User: What is the target?

Advisor: It is pyridoxamine 5'-phosphate oxidase from Nocardioides, possibly just one domain of it.

User: Here are the sequences.

Target: MTSFWLFATGDPADRVEPMGTPVRVIALPDGRLGFATRWSGELCRRIGDGTTVTLQPPTGPADLVTGTATVARSGRWYDEVRGRLRSTGGPLDRWRLRRTDAVVLVEPAQPSIDRT

Starting minibinder: EFEIDSELHDFEEVEEKIKEVLKEMDFKILKEEKEEDDAELTLYGKVKGKNLYILLGFDDDFGGVESFKSPDVSEEDVEKFSKELEKRLKEKLQ

The predicted pose of the binder on its target:
């Protein structure tokens, strides 16, 4: 069973309590993180192109991932995230997944390797 | 993680009873998110100073509850909480 991560937008430096929307996260081969949501929901309305977001894993804020979010409504990564969530989730997870029609893809921020 | 018989109950009844049970278990609700056109409810709160999220999903075809933790709660404690919640909730729904 996959533990929930906490998704939030805004400044990661203000972490005082575990605040955020619980999401099931899939790590993709291209290094991005993905989760399913509703396109018409409040979460997607807060995401524009290049929105800075955070994903806090179940291990805690020390492992917080900061990155930029985009939304996919179809395509390879939309299908892969949803497929992996379907195969790894329990009955409630699969029920929730059927209610979703978007995937949020988060590109983690990391140091540039060409800054020499 | 447990299921509720959606043929015998409706969302309003289950929402009322789960909130009663959580209160009896000393779960202090700090935030509630509910879908108006769907039977999905997320409760964020504290029990014994520890943070937990409770998710209820309920419609004509499915009823389910899942408990999950913040980092300051062990998996063992979440599982114990979830089993006690299931027991009490199902007793209240009978």
């Amino acid at each position: 069973m996959t533990s929930f991560w906490l998704f939030a937008t805004g400044d990661p430096a203000d972490r005082v309590e575990p605040m955020g929307t619980p999401v099931r996260v899939i790590a993709l081969p291209d290094g991005r993180l993905g989760f399913a949501t509703r396109w018409s929901g409040e979460l997607c309305r807060r995401i524009g192109d290049g929105t800075t977001v955070t994903l806090q894993p179940p291990t805690g804020p020390a492992d917080l991932v900061t990155g930029t979010a985009t939304v996919a409504r179809s395509g390879r990564w939309y299908d892969e995230v949803r497929g992996r969530l379907r195969s790894t989730g329990g009955p409630l997870d699969r029920w929730r997944l059927r209610r979703t029609d978007a995937v949020v893809l988060v590109e983690p921020a990391q140091p540039s390797i060409d800054r020499t | 993680e447990f299921e509720i018989d959606s043929e015998l109950h409706d969302f309003e009844e289950v929402e009322e009873k789960i909130k009663e049970v959580l209160k009896e278990m000393d779960f202090k609700i700090l935030k509630e998110e509910k879908e108006e056109d769907d039977a999905e409810l997320t409760l964020y709160g504290k029990v014994k100073g520890k943070n937990l999220y409770i998710l209820l999903g309920f419609d004509d075809d499915f009823g389910g509850v899942e408990s999950f933790k913040s980092p300051d709660v062990s998996e063992e404690d979440v599982e114990k909480f979830s089993k006690e919640l299931e027991k009490r909730l199902k007793e209240k729904l009978q």

Where does it sit?

Advisor: Mainly with its strands against a target helix bearing Pro91, Leu92, Asp93, Trp95, Arg96 and Arg99, and a neighboring patch of Phe4, Leu6 and Pro22. Its loops reach the target's Arg38 and the stretch around Thr59. All structures and effects here come from prediction, with no binding measured. Each mutant is compared with the template, the best binder so far.

User: Do Asn51 to Trp, Asp59 to Val and Pro71 to Val strengthen binding?

Advisor: No, predicted binding gets much weaker, with no reliable placement of the binder. In the template, Asn51 has no steady partner, Pro71 rests on target Thr59 and Gly60, and Asp59, in strand 4, packs against and hydrogen-bonds to target Trp95. Valine's side chain cannot make that bond, though any of these edits could be responsible.

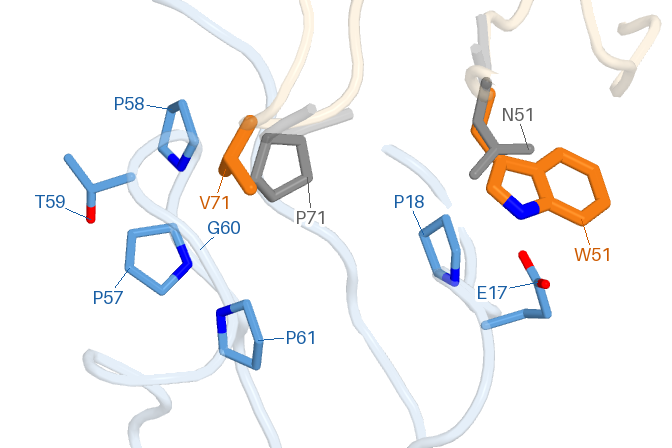
Pro71 to Val and Asn51 to Trp on the template's pose near target Glu17, Pro18 and Thr59, with old side chains gray, new ones orange and target residues blue. The close-ups each come from a single predicted structure, whose polar contacts are dashed; the discussion ignores those that don't recur across predictions.

User: With Asp38 to Tyr and Glu66 to Gly, is binding tightened or loosened?

Advisor: Greatly loosened, by the look of the prediction, which finds no convincing pose. Loop residue Asp38 has no regular contact to lose. Glu66, in strand 5, packs on target Phe4 and forms a salt bridge with Arg24, despite lying near acidic Asp93. Glycine removes that side chain and may destabilize the strand.

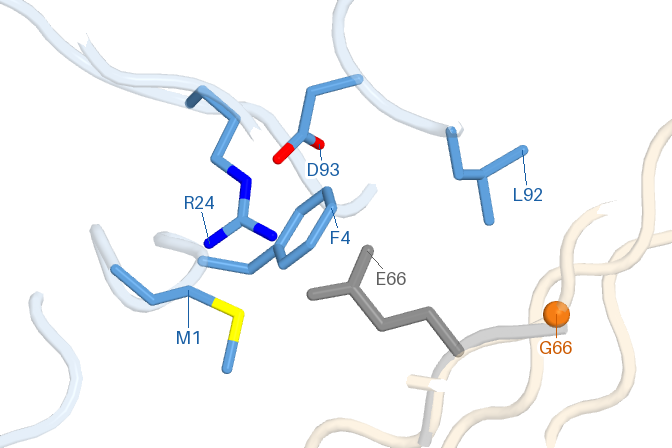
Glu66 to Gly on the template's pose, near target Phe4, Arg24 and Asp93.

User: I only have budget for mutants that improve binding. Does Lys46 to Arg with Phe62 to Tyr and Phe68 to Gly qualify?

Advisor: It doesn't; predicted binding is flat. Position 46 stays unengaged. In strand 5, Tyr62 keeps phenylalanine's packing on target Pro91, Leu92 and Trp95 and adds a hydrogen bond to the Leu92 backbone. Gly68 gives up target Phe4 and Pro22, and the binder's Pro71 leaves Thr59. Gains and losses may cancel.

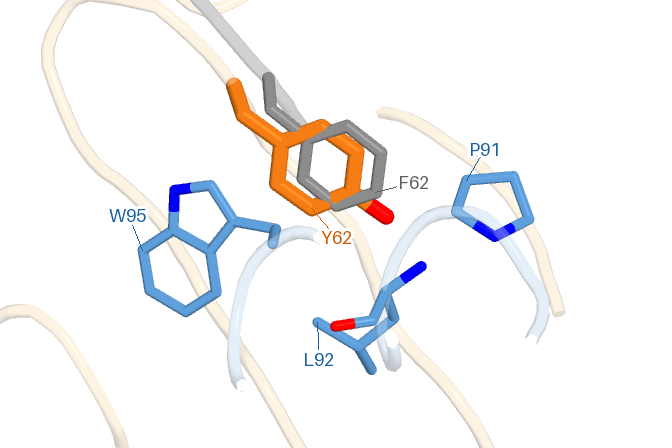
Phe62 to Tyr beside target Pro91, Leu92 and Trp95.

User: Evaluate the effect of Phe62 to Tyr and Ser70 to Leu on affinity.

Advisor: There is no discernible effect on computed affinity. Tyr62 makes the same backbone bond, and in the loop after strand 5, Leu70 reaches target Leu6 and Pro18, where serine had no stable contact. The added contacts don't explain the flat result.

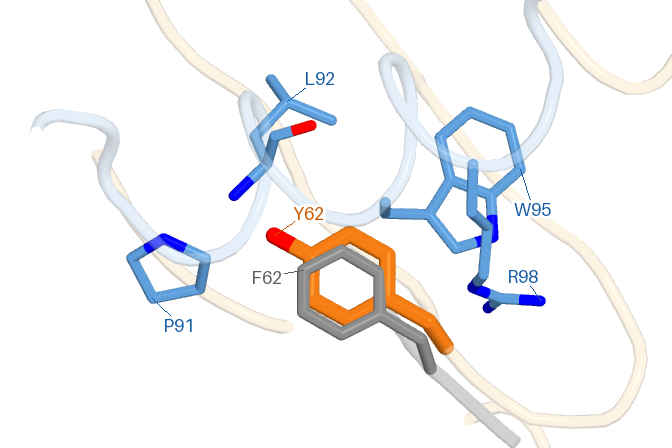
Phe62 to Tyr among target Pro91, Leu92, Trp95 and Arg98.

User: Are Asp38 to Tyr and Pro71 to Glu expected to increase affinity?

Advisor: No; no change is expected. Tyr38 finds no partner, while Glu71 trades proline's packing on target Thr59 and Gly60 for a hydrogen bond to Gln56. Since Tyr38 is tolerated here, Gly66 is the likelier cause of the earlier drop.

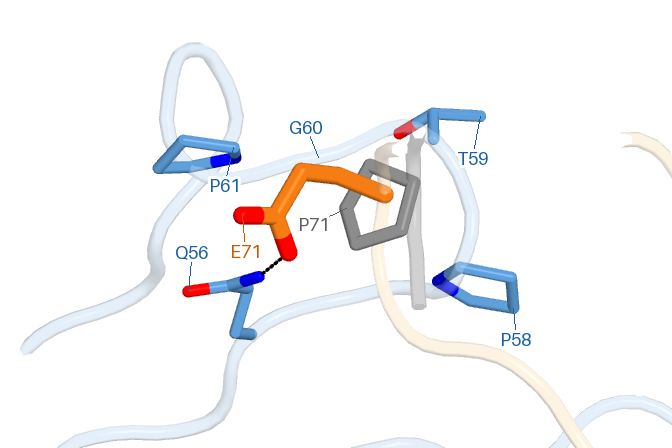
Pro71 to Glu near target Gln56, Thr59 and Gly60.

User: Pick the word for Tyr44 to Val, Phe62 to Ile and Glu66 to Ala: stronger or weaker?

Advisor: Much weaker in the prediction, and the binder's position becomes uncertain. Tyr44, in strand 3, only grazes target Pro18. The other edits remove more: Phe62's ring from the target helix, and Glu66's carboxylate from beside target Arg24. Their effects can't be separated.

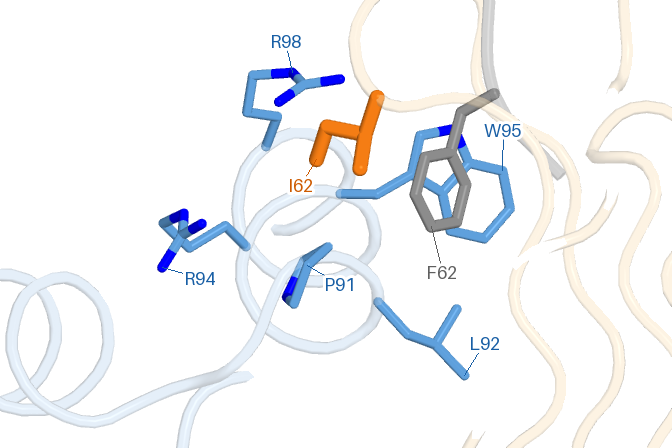
Phe62 to Ile on the template's pose, near target Pro91, Leu92 and Trp95.

User: Do Glu3 to Ile and Asp59 to Pro strengthen binding?

Advisor: No, modelled binding gets far weaker, without a trustworthy pose. Glu3, in strand 1, hardly reaches target Pro91, so Asp59 is the main suspect. Like valine, proline has no side-chain group to hydrogen-bond with target Trp95, and it could also distort the strand.

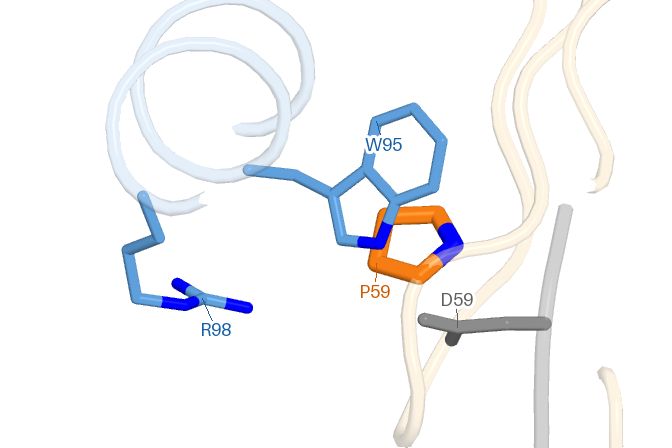
Asp59 to Pro on the template's pose, near target Trp95 and Arg98.

User: With Asp38 to Glu and Phe68 to Trp, is binding tightened or loosened?

Advisor: Seemingly neither, as predicted. Position 38 remains out of contact. Trp68 keeps target Phe4 and Pro22 and extends to Val23 and Arg24. With both glycine and tryptophan tolerated, bulk at 68 appears to matter little.

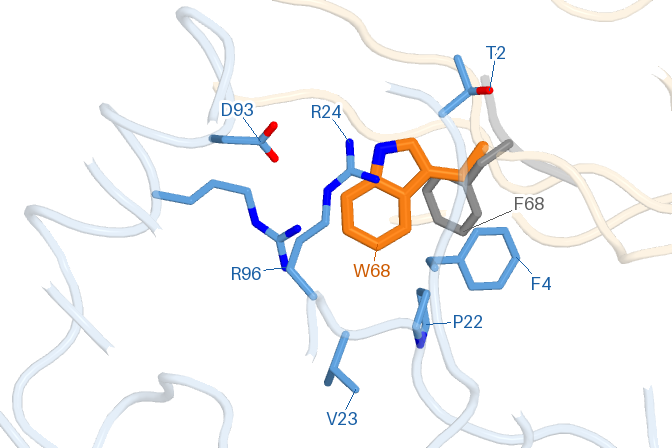
Phe68 to Trp by target Phe4, Pro22, Val23 and Arg24.

User: Does Glu66 to Ala with Pro71 to Ala earn a place in my budget?

Advisor: It doesn't; predicted binding falls sharply, and no dependable complex emerges. Ala66 lacks the charge to pair with target Arg24, and Ala71 lacks the ring that lay on target Thr59 and Gly60. Suspicion of position 66 grows, although it has not been changed alone.

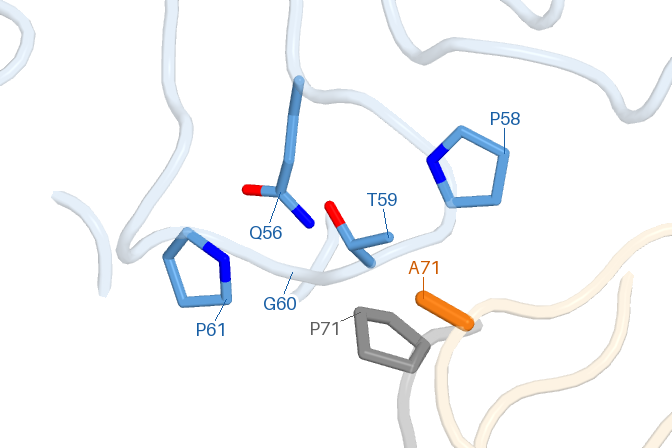
Pro71 to Ala on the template's pose, near target Thr59 and Gly60.

User: Evaluate Tyr53 to Phe together with Glu66 to Phe.

Advisor: Computed affinity decreases greatly, leaving the pose in doubt. Tyr53, in strand 4, packs on target Leu6 and Pro22 and hydrogen-bonds to the Gly20 backbone. Phenylalanine keeps the ring but drops the hydroxyl. Position 66 is again uncharged, which suggests that a large nonpolar group there serves no better than a small one.

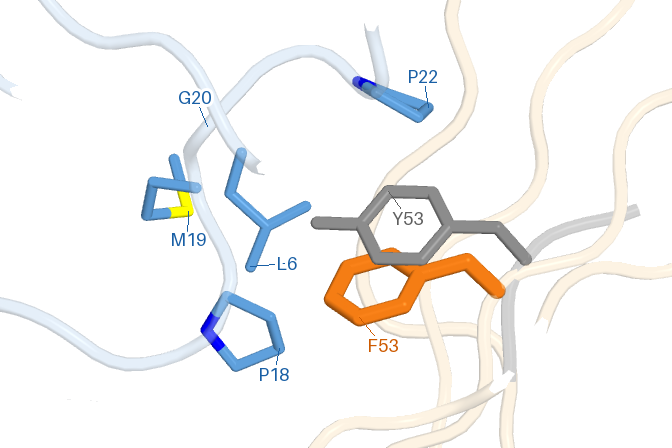
Tyr53 to Phe near target Leu6, Gly20 and Pro22.

User: Are Glu35 to Ala, Val65 to Thr and Glu66 to Asp expected to increase affinity?

Advisor: No; about the same affinity is expected. Ala35 gives up a loop salt bridge to target Arg38, and Thr65, like valine, just brushes target Leu92. The binder's Tyr44 gains target Pro22 while its Pro71 loses Thr59. The shorter Asp66 loses both target Phe4 and Arg24 yet stays near Asp93. Those lost contacts therefore seem dispensable; an acidic side chain at 66 may matter for a reason the contacts don't show.

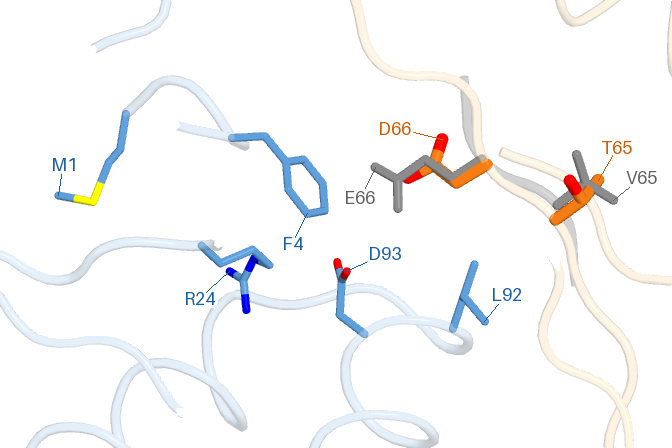
Glu66 to Asp and Val65 to Thr near target Phe4, Arg24, Leu92 and Asp93.

User: Stronger or weaker for Phe62 to Glu with Pro71 to Leu?

Advisor: Far weaker, according to the prediction, which cannot settle on a pose. Glu62 would put a charge against the nonpolar surface of target Pro91, Leu92 and Trp95, a plausible penalty. Leu71, replacing the proline by target Thr59, could contribute too.

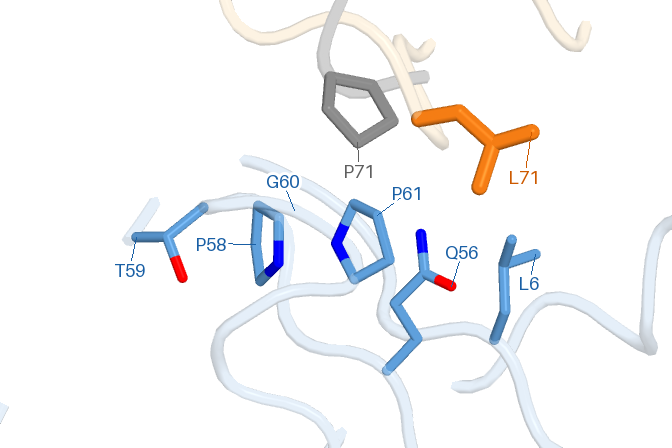
Pro71 to Leu near target Pro58, Thr59 and Gly60.

User: Do Glu1 to Met and Ser70 to Leu strengthen binding?

Advisor: Yes, they strengthen predicted binding, and this mutant becomes the template. Neither old residue had a lasting contact. The binder's Met1 now packs on target Pro91 and Leu92, and Leu70 on target Leu6, both pairing nonpolar surfaces. Leu70 brought no gain alongside Tyr62, so methionine may matter more, but neither edit is isolated.

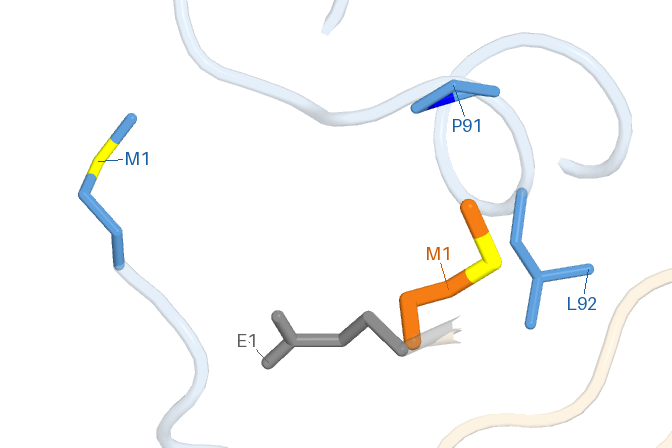
Binder Glu1 to Met near the target's Met1, Pro91 and Leu92.

User: With Phe62 to Tyr and Pro71 to Ser, is binding tightened or loosened?

Advisor: Neither, by the look of the model. Tyr62 again keeps its packing and bonds to the target's Leu92 backbone, while Ser71 only skims target Pro58, Thr59 and Gly60, where proline packed on the last two. The tyrosine hydroxyl has no evident payoff.

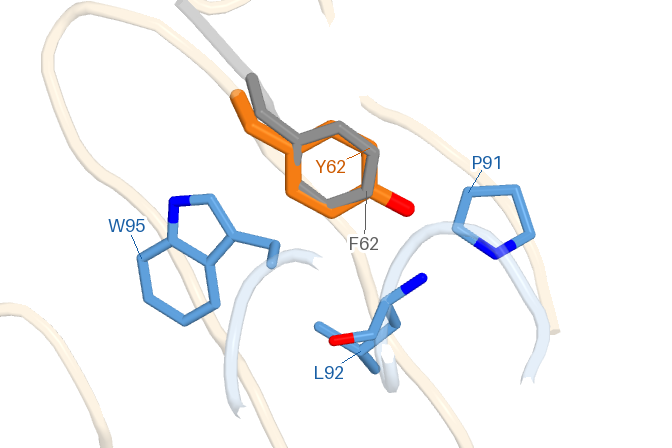
Phe62 to Tyr against target Pro91, Leu92 and Trp95.

User: Does Tyr44 to Arg with Pro71 to Glu qualify for my budget?

Advisor: It doesn't; modelled binding holds level. Tyr44 packs on target Met19 in this template, whereas Arg44 lies on Pro18. Glu71 forms a salt bridge with target Arg15 but also approaches Glu17, so attraction and repulsion may offset. The binder's Tyr53 loses its bond to target Gly20, suggesting that bond is expendable.

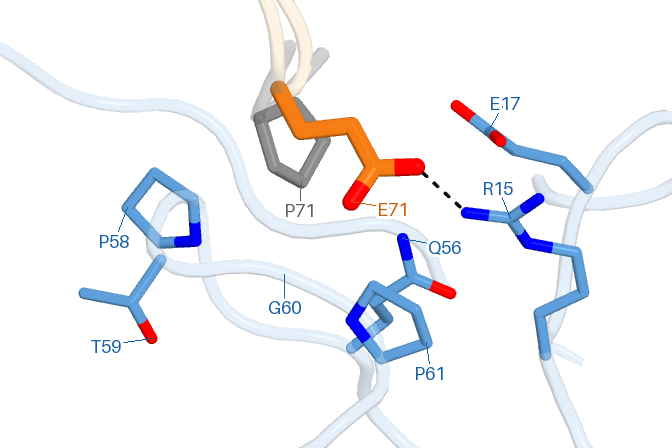
Pro71 to Glu near target Arg15, Glu17 and Thr59.

User: Evaluate the effect of Tyr44 to Phe and Phe62 to Met.

Advisor: Predicted affinity decreases steeply, with no credible docking. Phe44 retains the ring that met target Met19, and even arginine is tolerated there, so Met62 is the likelier cause. Methionine is hydrophobic, but target Pro91, Leu92 and Trp95 seem to prefer a flat aromatic ring.

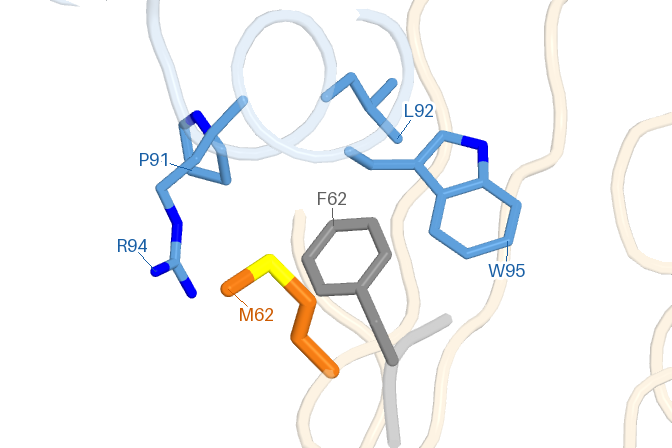
Phe62 to Met near target Pro91, Leu92 and Trp95.

User: Are Phe58 to Leu, Phe68 to Arg and Pro71 to Ser expected to increase affinity?

Advisor: Yes, an increase is expected, and all three enter the template. Position 58, in strand 4, only grazes target Trp95 either way. Arg68 leaves target Pro22, keeps Phe4 and forms a salt bridge with Asp93. Ser71 replaces proline's packing with a hydrogen bond to the target's Pro58 backbone. The binder's Tyr53 shifts from target Leu6 and Gly20 to Phe4, and its Leu55 leaves Arg96. Pairing with Asp93 is an attractive explanation, but the credit remains shared.

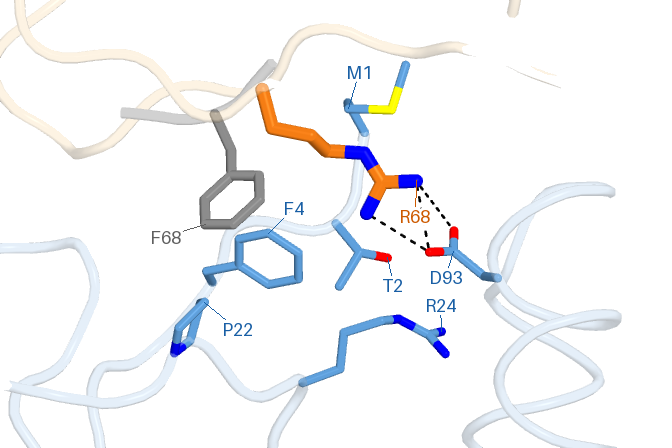
Phe68 to Arg near target Phe4, Pro22 and Asp93.

User: And Tyr44 to His with Glu75 to Asp: stronger or weaker?

Advisor: Stronger, as computed, so both edits are kept. The edited residues don't explain it: His44 only brushes target Pro18, where tyrosine packed, and position 75, in helix 2, has no steady contact before or after. Elsewhere, the binder's Glu33 gains packing and a hydrogen bond with target Thr21, and its Leu41 backbone bonds to target Arg96. Its Glu40 loses a salt bridge to Arg96, and its Leu55 leaves target Phe4. The binder may be seated a little differently.

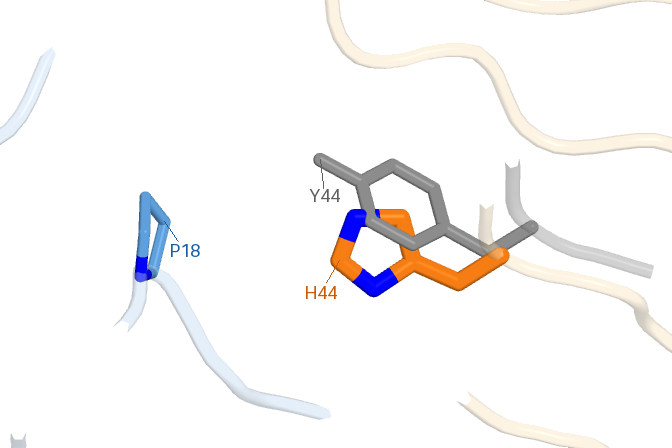
Tyr44 to His beside target Pro18.

User: Which design is best overall?

Advisor: That last mutant, with Met1, His44, Leu58, Arg68, Leu70, Ser71 and Asp75. Its predicted binding is far better than the start's, and its interface is modelled with confidence.

Final binder: MFEIDSELHDFEEVEEKIKEVLKEMDFKILKEEKEEDDAELTLHGKVKGKNLYILLGLDDDFGGVESRKLSDVSDEDVEKFSKELEKRLKEKLQ

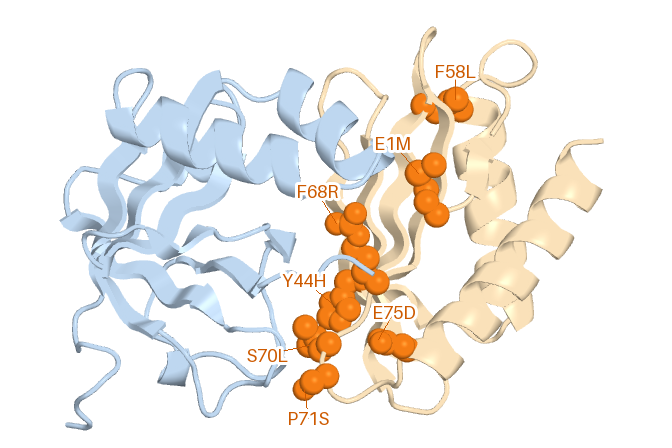
The final complex, target pale blue and binder pale orange, with side chains that differ from the start as orange spheres.

User: What does this target want from a binder?

Advisor: The predictions favor nonpolar cover over two patches. On the target helix, an aromatic ring at binder position 62 meets Pro91, Leu92 and Trp95, supported by the binder's Met1 and Leu55, with Asp59 hydrogen-bonding to Trp95. On the other patch, the binder's Tyr53 and Leu70 cover Phe4 and Leu6.

Around these, they favor complementary polar groups: binder Arg68 for target Asp93, Lys46 for target Glu17, and acidic residues at 35, 37 and 40 for target Arg38 and Arg99. The binder's Glu33, Thr42 and Ser71 hydrogen-bond to Thr21, Arg96 and the Pro58 backbone, respectively.

They argue against a nonaromatic residue at 62, valine or proline at 59, and losing the acid at 66. Valine, alanine and leucine at 71 also appear only in much poorer mutants. Because edits always come in combination, these preferences are inferences, and extra contacts alone often bring no predicted gain.